# Antibody Fv variants against a halobacterial DUF5615 protein

Target, a DUF5615 domain-containing protein from Halobacteria: MRLLADENCRPAHVSALGSAGHDVKRVGALLEKGASDGAVLAAGRDTGRIVVTYDRKDFAGVTDHVGVFIADEGMAPRDVRRTVERVDRAYPSLDDVVEFLADWH

Starting antibody Fv: VH: QVQLVQSGAEVKKPGASVKVSCKASGYKLIDHPLNWMRQAPGQGLEWMGWINPYTGEITYADKFQGRVTFTLDTSISTAYMELSRLRSDDTAVYYCARSVHVFRLLIANKWGQGTLVTVSS VL: DVVMTQSPLSLPVTLGQPASISCRSSQSLLGSRGLNVLHWYLQKPGQSPQLLIYLASVRLWGVPDRFSGSGSGTDFTLKISRVEAEDVGVYYCMQPYETPSTFGQGTKLEIK

Structure prediction before any mutation:
């Protein structure tokens, strides 16, 4: 799965997803620091990457994207890996899908 | 971007059938559930049912069971709603609406422009 | 079927003033995960409905922050802090928690 980790994502969460074989980019690799939420969503859409973020407030209502996973910062890295894979299996497409990974333990 | 474009207005006599089309663009029809709603003139919205194209599940609201059929032609990205044995109180604007999963729940976030069906003698 | 009851059905408001719309369900819409499965739609004159707020309180991106949703269980409220001319239309609450999905009767917001 192709993922775009928001600038605040813990290195341990990014590493767990990468070690699982996902193609993970950080926002800083594509955008300047402090990029708007709209720029992050557009980068995800343009690169075919599902956004991974902790920011429920700003991302729960988003539209027109290729998927958004909202993780809890306190999740164990193994649980982030496991829940991402469960969401991926549940839906034929993640386009415009927004999921809390904590709902998929 | 995601669009649902419906077929044009229709005038029917009581006892006839109508088939409304809903053409999807900007996404694959098979990827998301599709709802059908209607709205009688000057009245509120009424849910008729939905189809989940990837599971094959179809649910009709009990009021329409036996008179309504939902079908898909994925080769042309088009969904259809057929309503039979039309009555004057079936006069309404008919809508298709795409749902997406948010927090393991479905929300209808994109609607077609509506199709007026008038049933009169 | 879950009956959705809106109040008021007609809401004339002076521009710039607040508006409040009530929605009551005949049974609880509070799911096992603590989510209230209640959505708000606006139908502007001559248009199809558009989603404003889902899960009682989550504002869709692009919806102005003067719109807010609250409530839990059976009682829900949509508020507009300062009504603008573009807010004119019919507001519907809707539940897809139980089958069949059902809508409130609608609240027609007008500028007086």
């Amino acid at each position: 799965m192709r993922l775009l980790a928001d600038e605040n994502c813990r290195p341990a969460h990014v590493s767990a997803l990468g070690s699982a074989g996902h193609d993970v980019k950080r926002v800083g690799a594509l955008l300047e620091k402090g990029a708007s939420d709209g720029a992050v969503l557009a980068a995800g859409r343009d690169t075919g990457r599902i956004v991974v973020t902790y920011d429920r407030k700003d991302f729960a209502g988003v539209t027109d994207h290729v998927g958004v996973f909202i993780a809890d910062e306190g999740m164990a890295p193994r649980d982030v890996r496991r829940t991402v894979e469960r969401v991926d299996r549940a839906y034929p497409s993640l386009d415009d899908v927004v999921e809390f990974l904590a709902d998929w333990h | 971007q995601v669009q649902l474009v419906q077929s044009g207005a229709e005038v029917k006599k009581p006892g006839a059938s109508v088939k409304v089309s809903c053409k999807a663009s900007g996404y694959k029809l098979i990827d998301h559930p599709l709802n059908w709603m209607r709205q009688a003139p000057g009245q509120g919205l009424e849910w008729m049912g939905w189809i989940n194209p990837y599971t094959g599940e179809i649910t009709y609201a009990d009021k329409f069971q036996g008179r309504v059929t939902f079908t898909l032609d994925t080769s042309i990205s088009t969904a259809y709603m057929e309503l039979s044995r039309l009555r004057s109180d079936d006069t309404a604007v008919y809508y298709c609406a795409r749902s997406v999963h948010v927090f393991r729940l479905l929300i209808a976030n994109k609607w077609g422009q509506g199709t007026l069906v008038t049933v009169s003698s | 079927d879950v009956v959705m009851t809106q109040s008021p059905l007609s809401l004339p408001v002076t521009l710039g003033q607040p508006a409040s719309i009530s929605c009551r369900s005949s049974q609880s819409l509070l799911g096992s995960r603590g989510l209230n499965v209640l959505h708000w739609y606006l139908q502007k004159p001559g248009q199809s409905p558009q989603l404003l707020i889902y899960l009682a309180s989550v504002r869709l991106w692009g919806v102005p922050d003067r719109f807010s949703g609250s409530g839990s269980g059976t009682d829900f409220t949509l508020k507009i802090s300062r009504v603008e001319a573009e807010d004119v239309g019919v507001y519907y609450c809707m539940q897809p928690y139980e089958t069949p999905s059902t809508f409130g009767q609608g609240t027609k917001l007008e500028i007086k």

The site centres on a target strand, Val98 to Phe100, and its neighbouring loops and helices. Heavy CDR3 pairs with the strand backbone, while the light chain meets target Ala60, Gly61, Thr63 and Asp103. Numbering is sequential along each chain and follows no antibody convention. All structures and outcomes here are computed predictions, not experimental measurements. Each design is built on, and compared with, the best so far, called the incumbent.

## Heavy Y54W + heavy V100L + light R59Y

The takeaway for this combination is that predicted binding deteriorates sharply. In the starting design, heavy Tyr54 rests on target Pro92, heavy Val100 lies against target Asp96, and light Arg59 grazes target Gly61. The variant cannot be placed reliably, so its contacts offer no explanation.

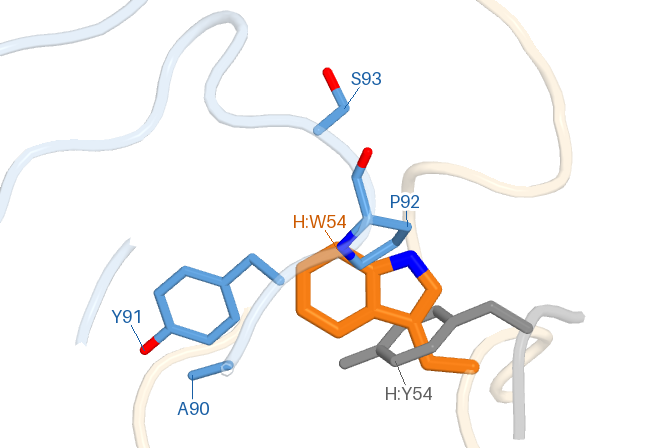
Heavy Y54W overlaid on the incumbent's pose, with the old side chain gray, the new one orange, and target Ala90 to Ser93 blue. Each close-up shows one of several predicted models, with close polar atoms joined by dashes; only those that persist from model to model count as bonds in the text.

## Heavy D31I + F103Y + R104G

With these substitutions, the modelled complex seems far more loosely bound, and its geometry is uncertain. In the incumbent, heavy Asp31 touches target Ser93, heavy Phe103 fills a largely nonpolar patch, and heavy Arg104 reaches target Asp103 and Trp104. Burying a hydroxyl or deleting the arginine side chain could each be costly.

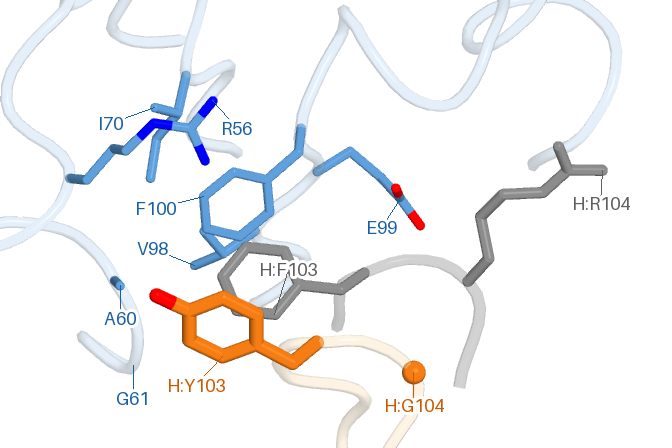
Heavy F103Y + R104G with target residues including Ala60, Ile70 and Val98 to Phe100.

## Light R59N

For light R59N, the model expects binding to fall steeply. Light Arg59, in CDR2, only brushes target Gly61, yet the asparagine variant has no dependable pose. So marginal a contact does not account for the loss.

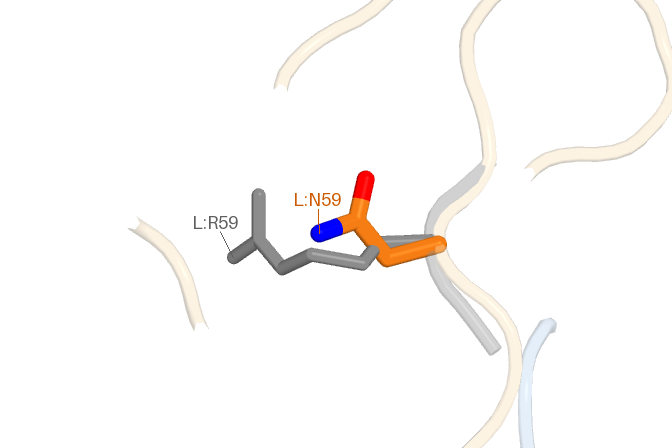
Light R59N overlaid on the incumbent's pose, with no target residue near enough to draw.

## Heavy H32N + R98F + R104K

This variant's predicted affinity sinks far below the incumbent's. Heavy His32 originally hydrogen-bonds to the target Asp95 backbone, and heavy Arg98 forms a salt bridge with target Asp96. Phenylalanine cannot supply that charge, and lysine at heavy 104 lacks arginine's flat guanidinium group. Without a trustworthy structure, these remain possible causes only.

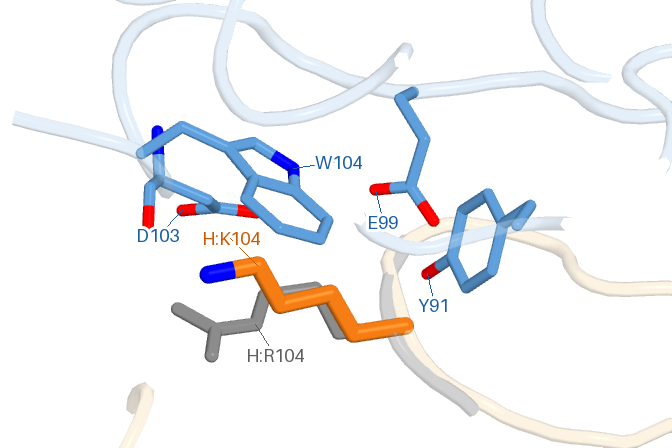
Heavy R104K overlaid on the incumbent's pose, near target Tyr91, Glu99, Asp103 and Trp104.

## Heavy D31N + V100G + R104G

Here, computed binding deteriorates greatly, and no clear arrangement emerges. Heavy 31 loses its charge beside target Ser93, while the glycines remove side chains that lay against target Asp96 and Trp104. They may also make heavy CDR3 too flexible to pair well with the strand.

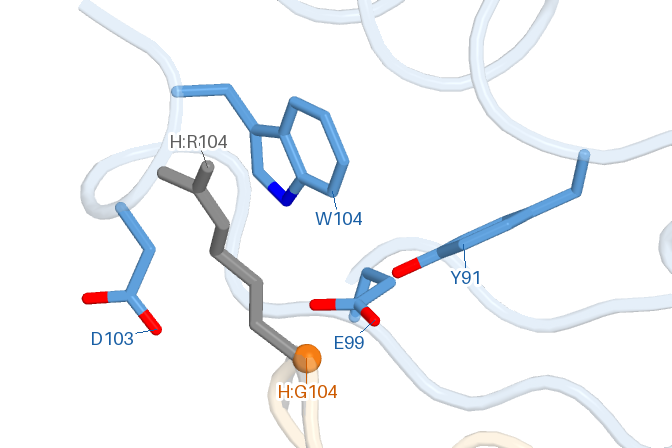
Heavy R104G overlaid on the incumbent's pose, near target Glu99, Asp103 and Trp104.

## Heavy R98K + heavy R104T + light Y54G

With this set, the complex is predicted to be much more loosely bound. The substitutions alter the salt-bridge partner of target Asp96, shorten the side chain lying on target Trp104, and remove the framework tyrosine that bonds to the target Ala60 backbone. The new pose is too uncertain to show which matters most.

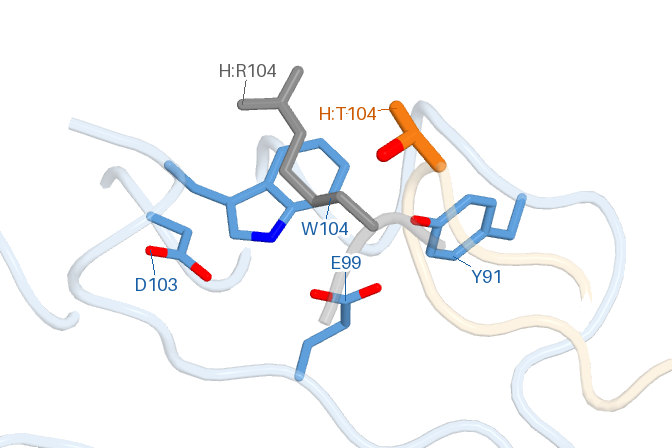
Heavy R104T overlaid on the incumbent's pose, near target Glu99, Asp103 and Trp104.

## Light L35Y

For light L35Y, the model expects binding to rise substantially. Light Leu35, in CDR1, has no consistent target contact, whereas tyrosine lies against target Asp103 and hydrogen-bonds to it. Heavy Arg104 also gains packing on that aspartate. The longer side chain plausibly brings a hydroxyl donor within reach of the carboxylate. This design becomes the incumbent.

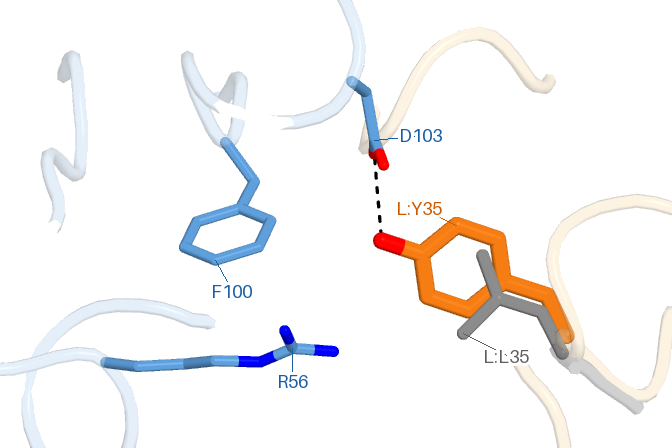
Light L35Y with target Arg56, Phe100 and Asp103.

## Heavy Y54F + heavy R104G + light L60A

The variant's computed affinity drops far below the incumbent's, and its placement is unreliable. Heavy 54 keeps the ring that met target Pro92, but glycine cannot reproduce the packing of heavy Arg104 on target Asp103 and Trp104. Alanine likewise offers target Thr63 less surface than light Leu60 does. Either truncation may contribute.

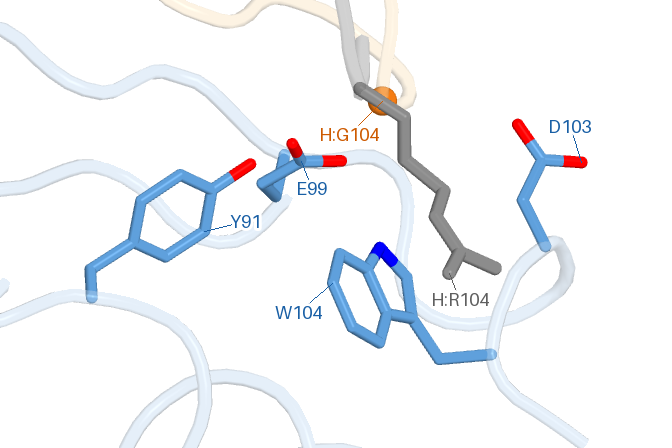
Heavy R104G with target Tyr91, Glu99, Asp103 and Trp104.

## Light P96G

The takeaway for light P96G is that predicted binding holds about steady. Neither proline nor glycine at this CDR3 position engages the target consistently, which fits the neutral result. The incumbent is retained.

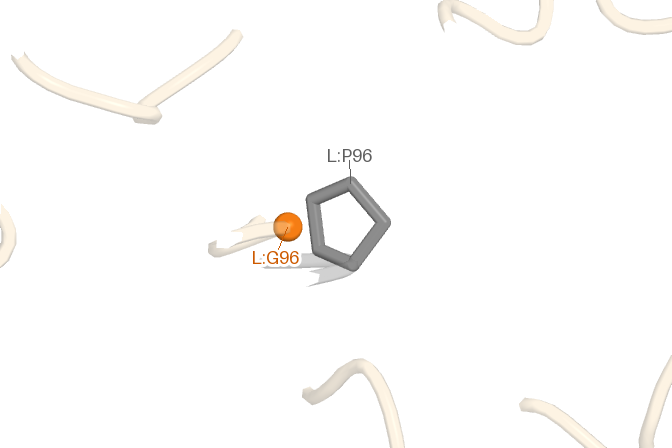
Light P96G, with no target residue near enough to draw.

## Light Y35F

With light Y35F, the modelled complex seems much more loosely bound. Removing the hydroxyl abolishes the hydrogen bond to target Asp103, and the ring now only skims that residue and target Arg56. Heavy Arg104 also loses its packing on the aspartate. The benefit of light Tyr35 therefore appears to depend on its hydroxyl.

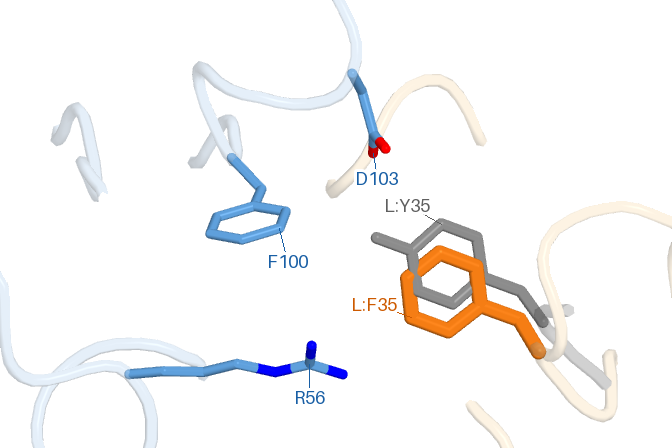
Light Y35F with target Arg56, Phe100 and Asp103.

## Light Y54W + P96G + S101Y

For this combination, the model expects binding to rise. Light Trp54 preserves the hydrogen bond to the target Ala60 backbone and adds contact with target Gly61, while heavy Val102 settles against target Val98. Light 96 and 101 have no lasting target contact before or after. A broad indole may suit the exposed backbone around a glycine, but its contribution is not isolated. All three substitutions pass into the new incumbent.

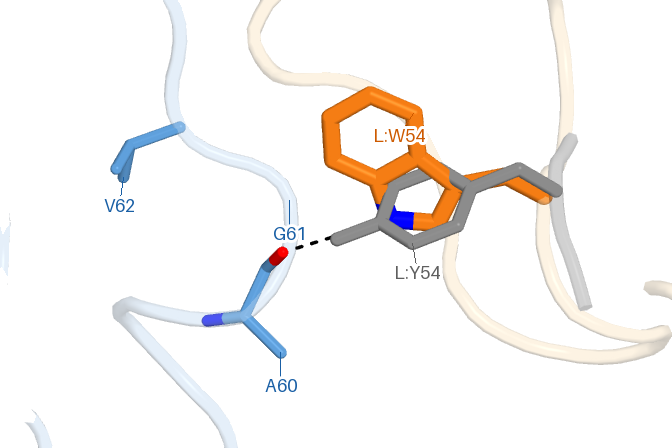
Light Y54W with target Ala60, Gly61 and Val62.

## Heavy R104G + light Y35F + light W54Y

Predicted affinity for this variant falls far below the incumbent's. Heavy Gly104 keeps the backbone bond to target Glu99 but gives up target Asp103 and Trp104. Light Phe35 trades target Asp103 for Phe100, while light Tyr54 retains the tryptophan's contacts. Heavy His32 loses its hydrogen bond and heavy Val102 its packing. Light Arg33 gains salt bridges to target Glu99 and Asp103, apparently without making up the difference.

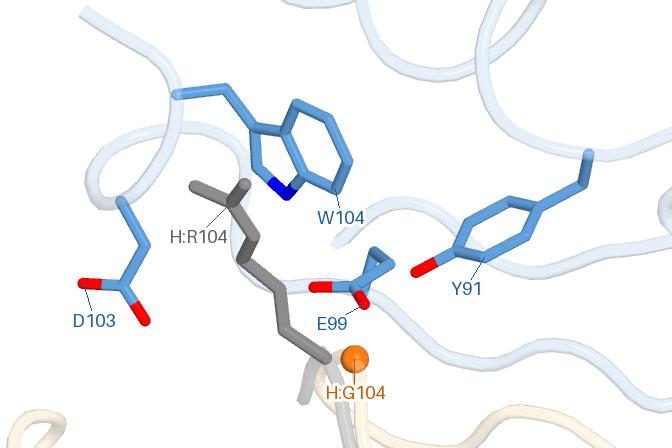
Heavy R104G beside target Tyr91, Glu99, Asp103 and Trp104.

## Heavy V100Y + light R33N + light W61I

In this design, modelled binding deteriorates severely, leaving no credible pose. The incumbent's light Trp61 nestles among target Asp37, Gly38, Leu41 and Val62 and pairs with the target Gly61 backbone. Isoleucine probably covers that surface poorly, although shortening light Arg33 beside target Asp103 or enlarging heavy Val100 beside target Asp96 could also be responsible.

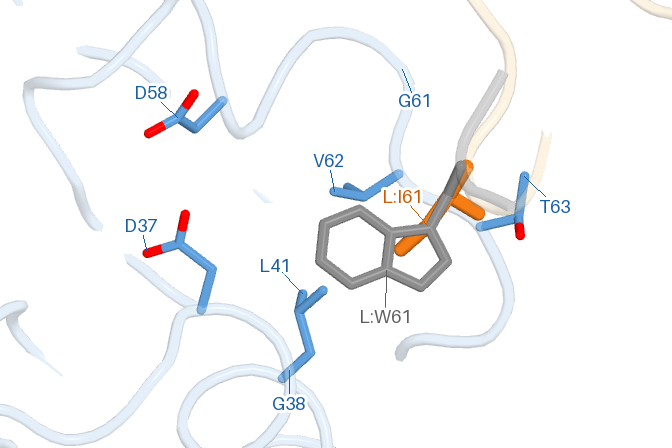
Light W61I overlaid on the incumbent's pose, with target residues including Asp37, Gly38, Leu41, Gly61 and Val62.

## Heavy Y54R + light R33T + light L60N

With these substitutions, the computed complex seems far less tightly bound. Heavy Arg54 still rests on target Pro92, but light Thr33 no longer holds target Asp103, and light Asn60 scarcely reaches target Thr63. Light Trp54 exchanges its hydrogen bond to target Ala60 for packing, and light Trp61 loses target Asp37. The pattern suggests a cost spread across the light chain.

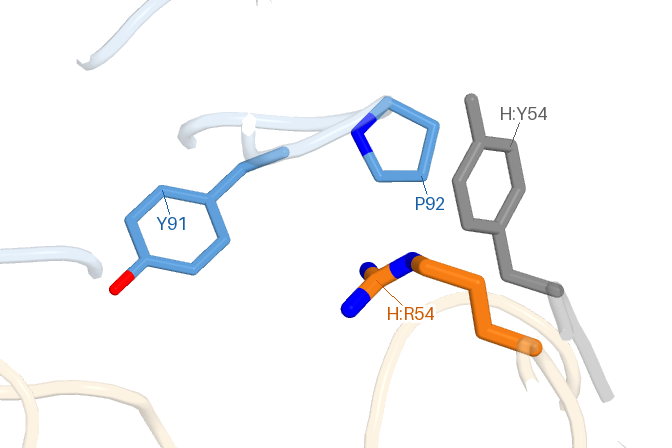
Heavy Y54R with target Tyr91 and Pro92.

## Heavy R104A + light R33D + light Y35F

The model expects binding to fall markedly for this set. All three original side chains engage target Asp103. Afterwards, heavy Ala104 keeps only the backbone bond to target Glu99, light Asp33 has no stable contact, and light Phe35 merely grazes the target aspartate. A new carboxylate near this acidic surface may add repulsion.

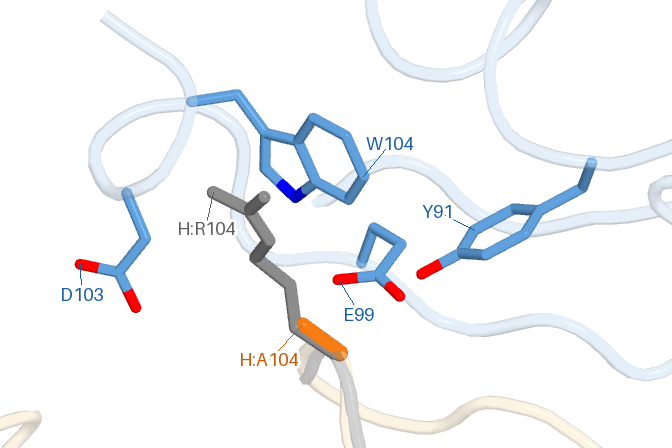
Heavy R104A with target Tyr91, Glu99, Asp103 and Trp104.

## Heavy F103R

The F103R variant's predicted affinity sinks far beneath the incumbent's. Heavy Phe103 contacts target Ala60, Ile70 and Val98 to Phe100. Arginine keeps the backbone pairing with target Val98 and the packing on Phe100, and gains a salt bridge to target Asp103, but leaves the remaining patch. Light Tyr35 disengages from target Asp103, and light Trp54 loses its bond to target Ala60. The charge pair seems a poor exchange for nonpolar burial and these neighbouring contacts.

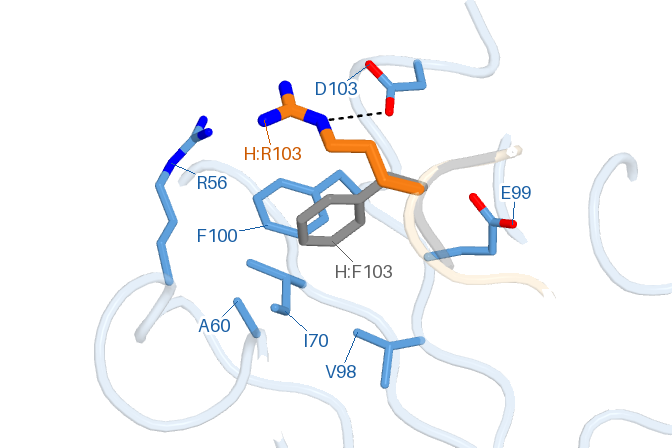
Heavy F103R with target residues including Ala60, Ile70, Val98, Phe100 and Asp103.

## Heavy D31S + heavy H101W + light G31N

The takeaway for this combination is that predicted binding improves. Like the histidine before it, heavy Trp101 lies against target Tyr91 and Val97 and pairs with the target Val98 backbone. Heavy Ser31 touches target Ser93 more lightly than aspartate does, and light 31 still has no persistent contact. The larger ring may cover its hydrophobic neighbours better, though no design tests it alone. All three substitutions are carried forward.

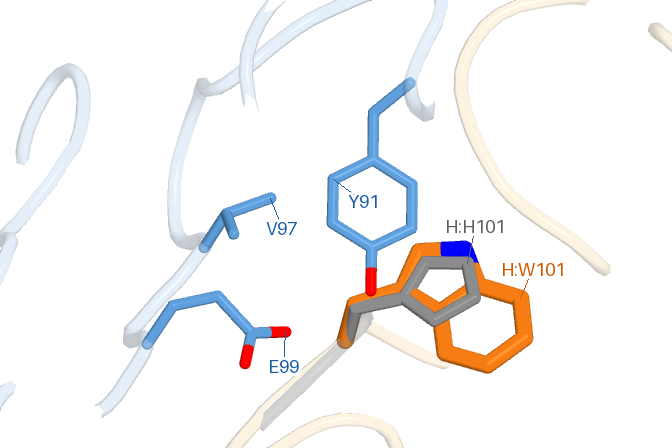
Heavy H101W with target Tyr91, Val97 and Glu99.

## Heavy S31G + heavy H32F + light V58F

With these substitutions, the modelled complex seems more loosely bound. Heavy Phe32 lies against target Ser93 and Asp95 but cannot make histidine's hydrogen bond to the Asp95 backbone. Heavy 31 remains peripheral, and light Phe58 contacts target Ala60 as valine does, now joined by light Trp54. The missing bond is a plausible, unisolated cause. The incumbent stands.

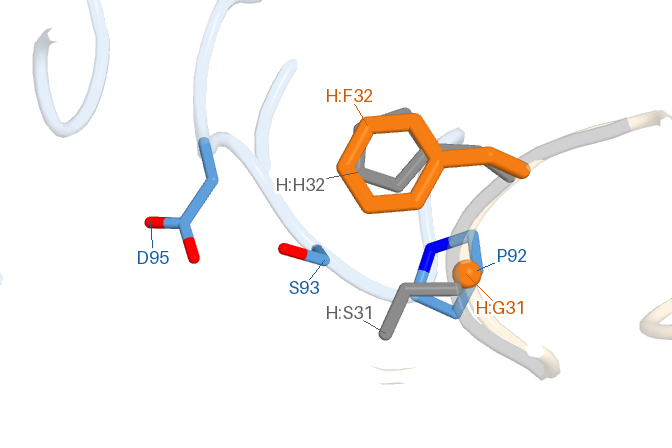
Heavy H32F + S31G with target Pro92, Ser93 and Asp95.

## The best design and what the target favors

The best design carries heavy D31S + H101W and light G31N + L35Y + Y54W + P96G + S101Y. It is predicted to bind far better than the start, with a confidently modelled interface.

Its sequence: VH: QVQLVQSGAEVKKPGASVKVSCKASGYKLISHPLNWMRQAPGQGLEWMGWINPYTGEITYADKFQGRVTFTLDTSISTAYMELSRLRSDDTAVYYCARSVWVFRLLIANKWGQGTLVTVSS VL: DVVMTQSPLSLPVTLGQPASISCRSSQSLLNSRGYNVLHWYLQKPGQSPQLLIWLASVRLWGVPDRFSGSGSGTDFTLKISRVEAEDVGVYYCMQGYETPYTFGQGTKLEIK

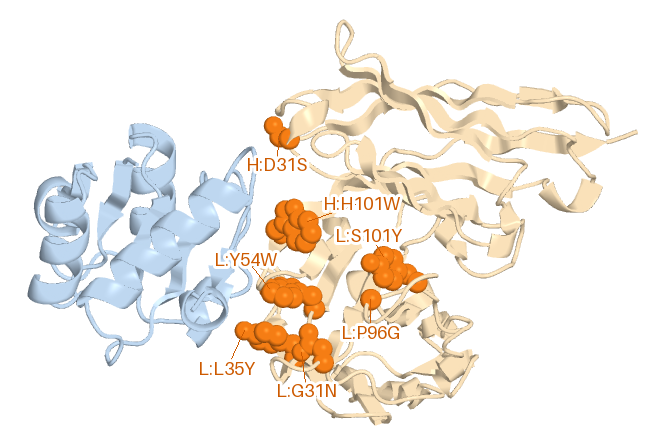
The whole final complex, with the target pale blue, the binder pale orange, and side chains that differ from the start as orange spheres.

The predictions favor a heavy CDR3 that pairs with the target Val98 backbone and presents aromatic side chains: tryptophan at heavy 101 against target Tyr91 and Val97, and phenylalanine at heavy 103 among target Ala60, Ile70 and Phe100.

Around this core, they favor hydrogen-bond donors and positive charge. Target Asp103 is met by light Tyr35, whose hydroxyl has the most direct support, together with heavy Arg104 and light Arg33. Heavy Arg98 pairs with target Asp96, and heavy His32 bonds to the target Asp95 backbone. Light Val58, Leu60 and Trp61 supply nonpolar cover around target Ala60 to Thr63, although these are only varied in combinations. Light Trp54 is not among the final model's steady contacts, so its role is less certain.

The predictions disfavor removing the light Tyr35 hydroxyl, placing arginine at heavy 103 and, for reasons the contacts do not reveal, placing asparagine at light 59. Every design that replaces heavy Arg104 or light Arg33 is also predicted to bind far worse, always alongside other substitutions, so both arginines are best retained.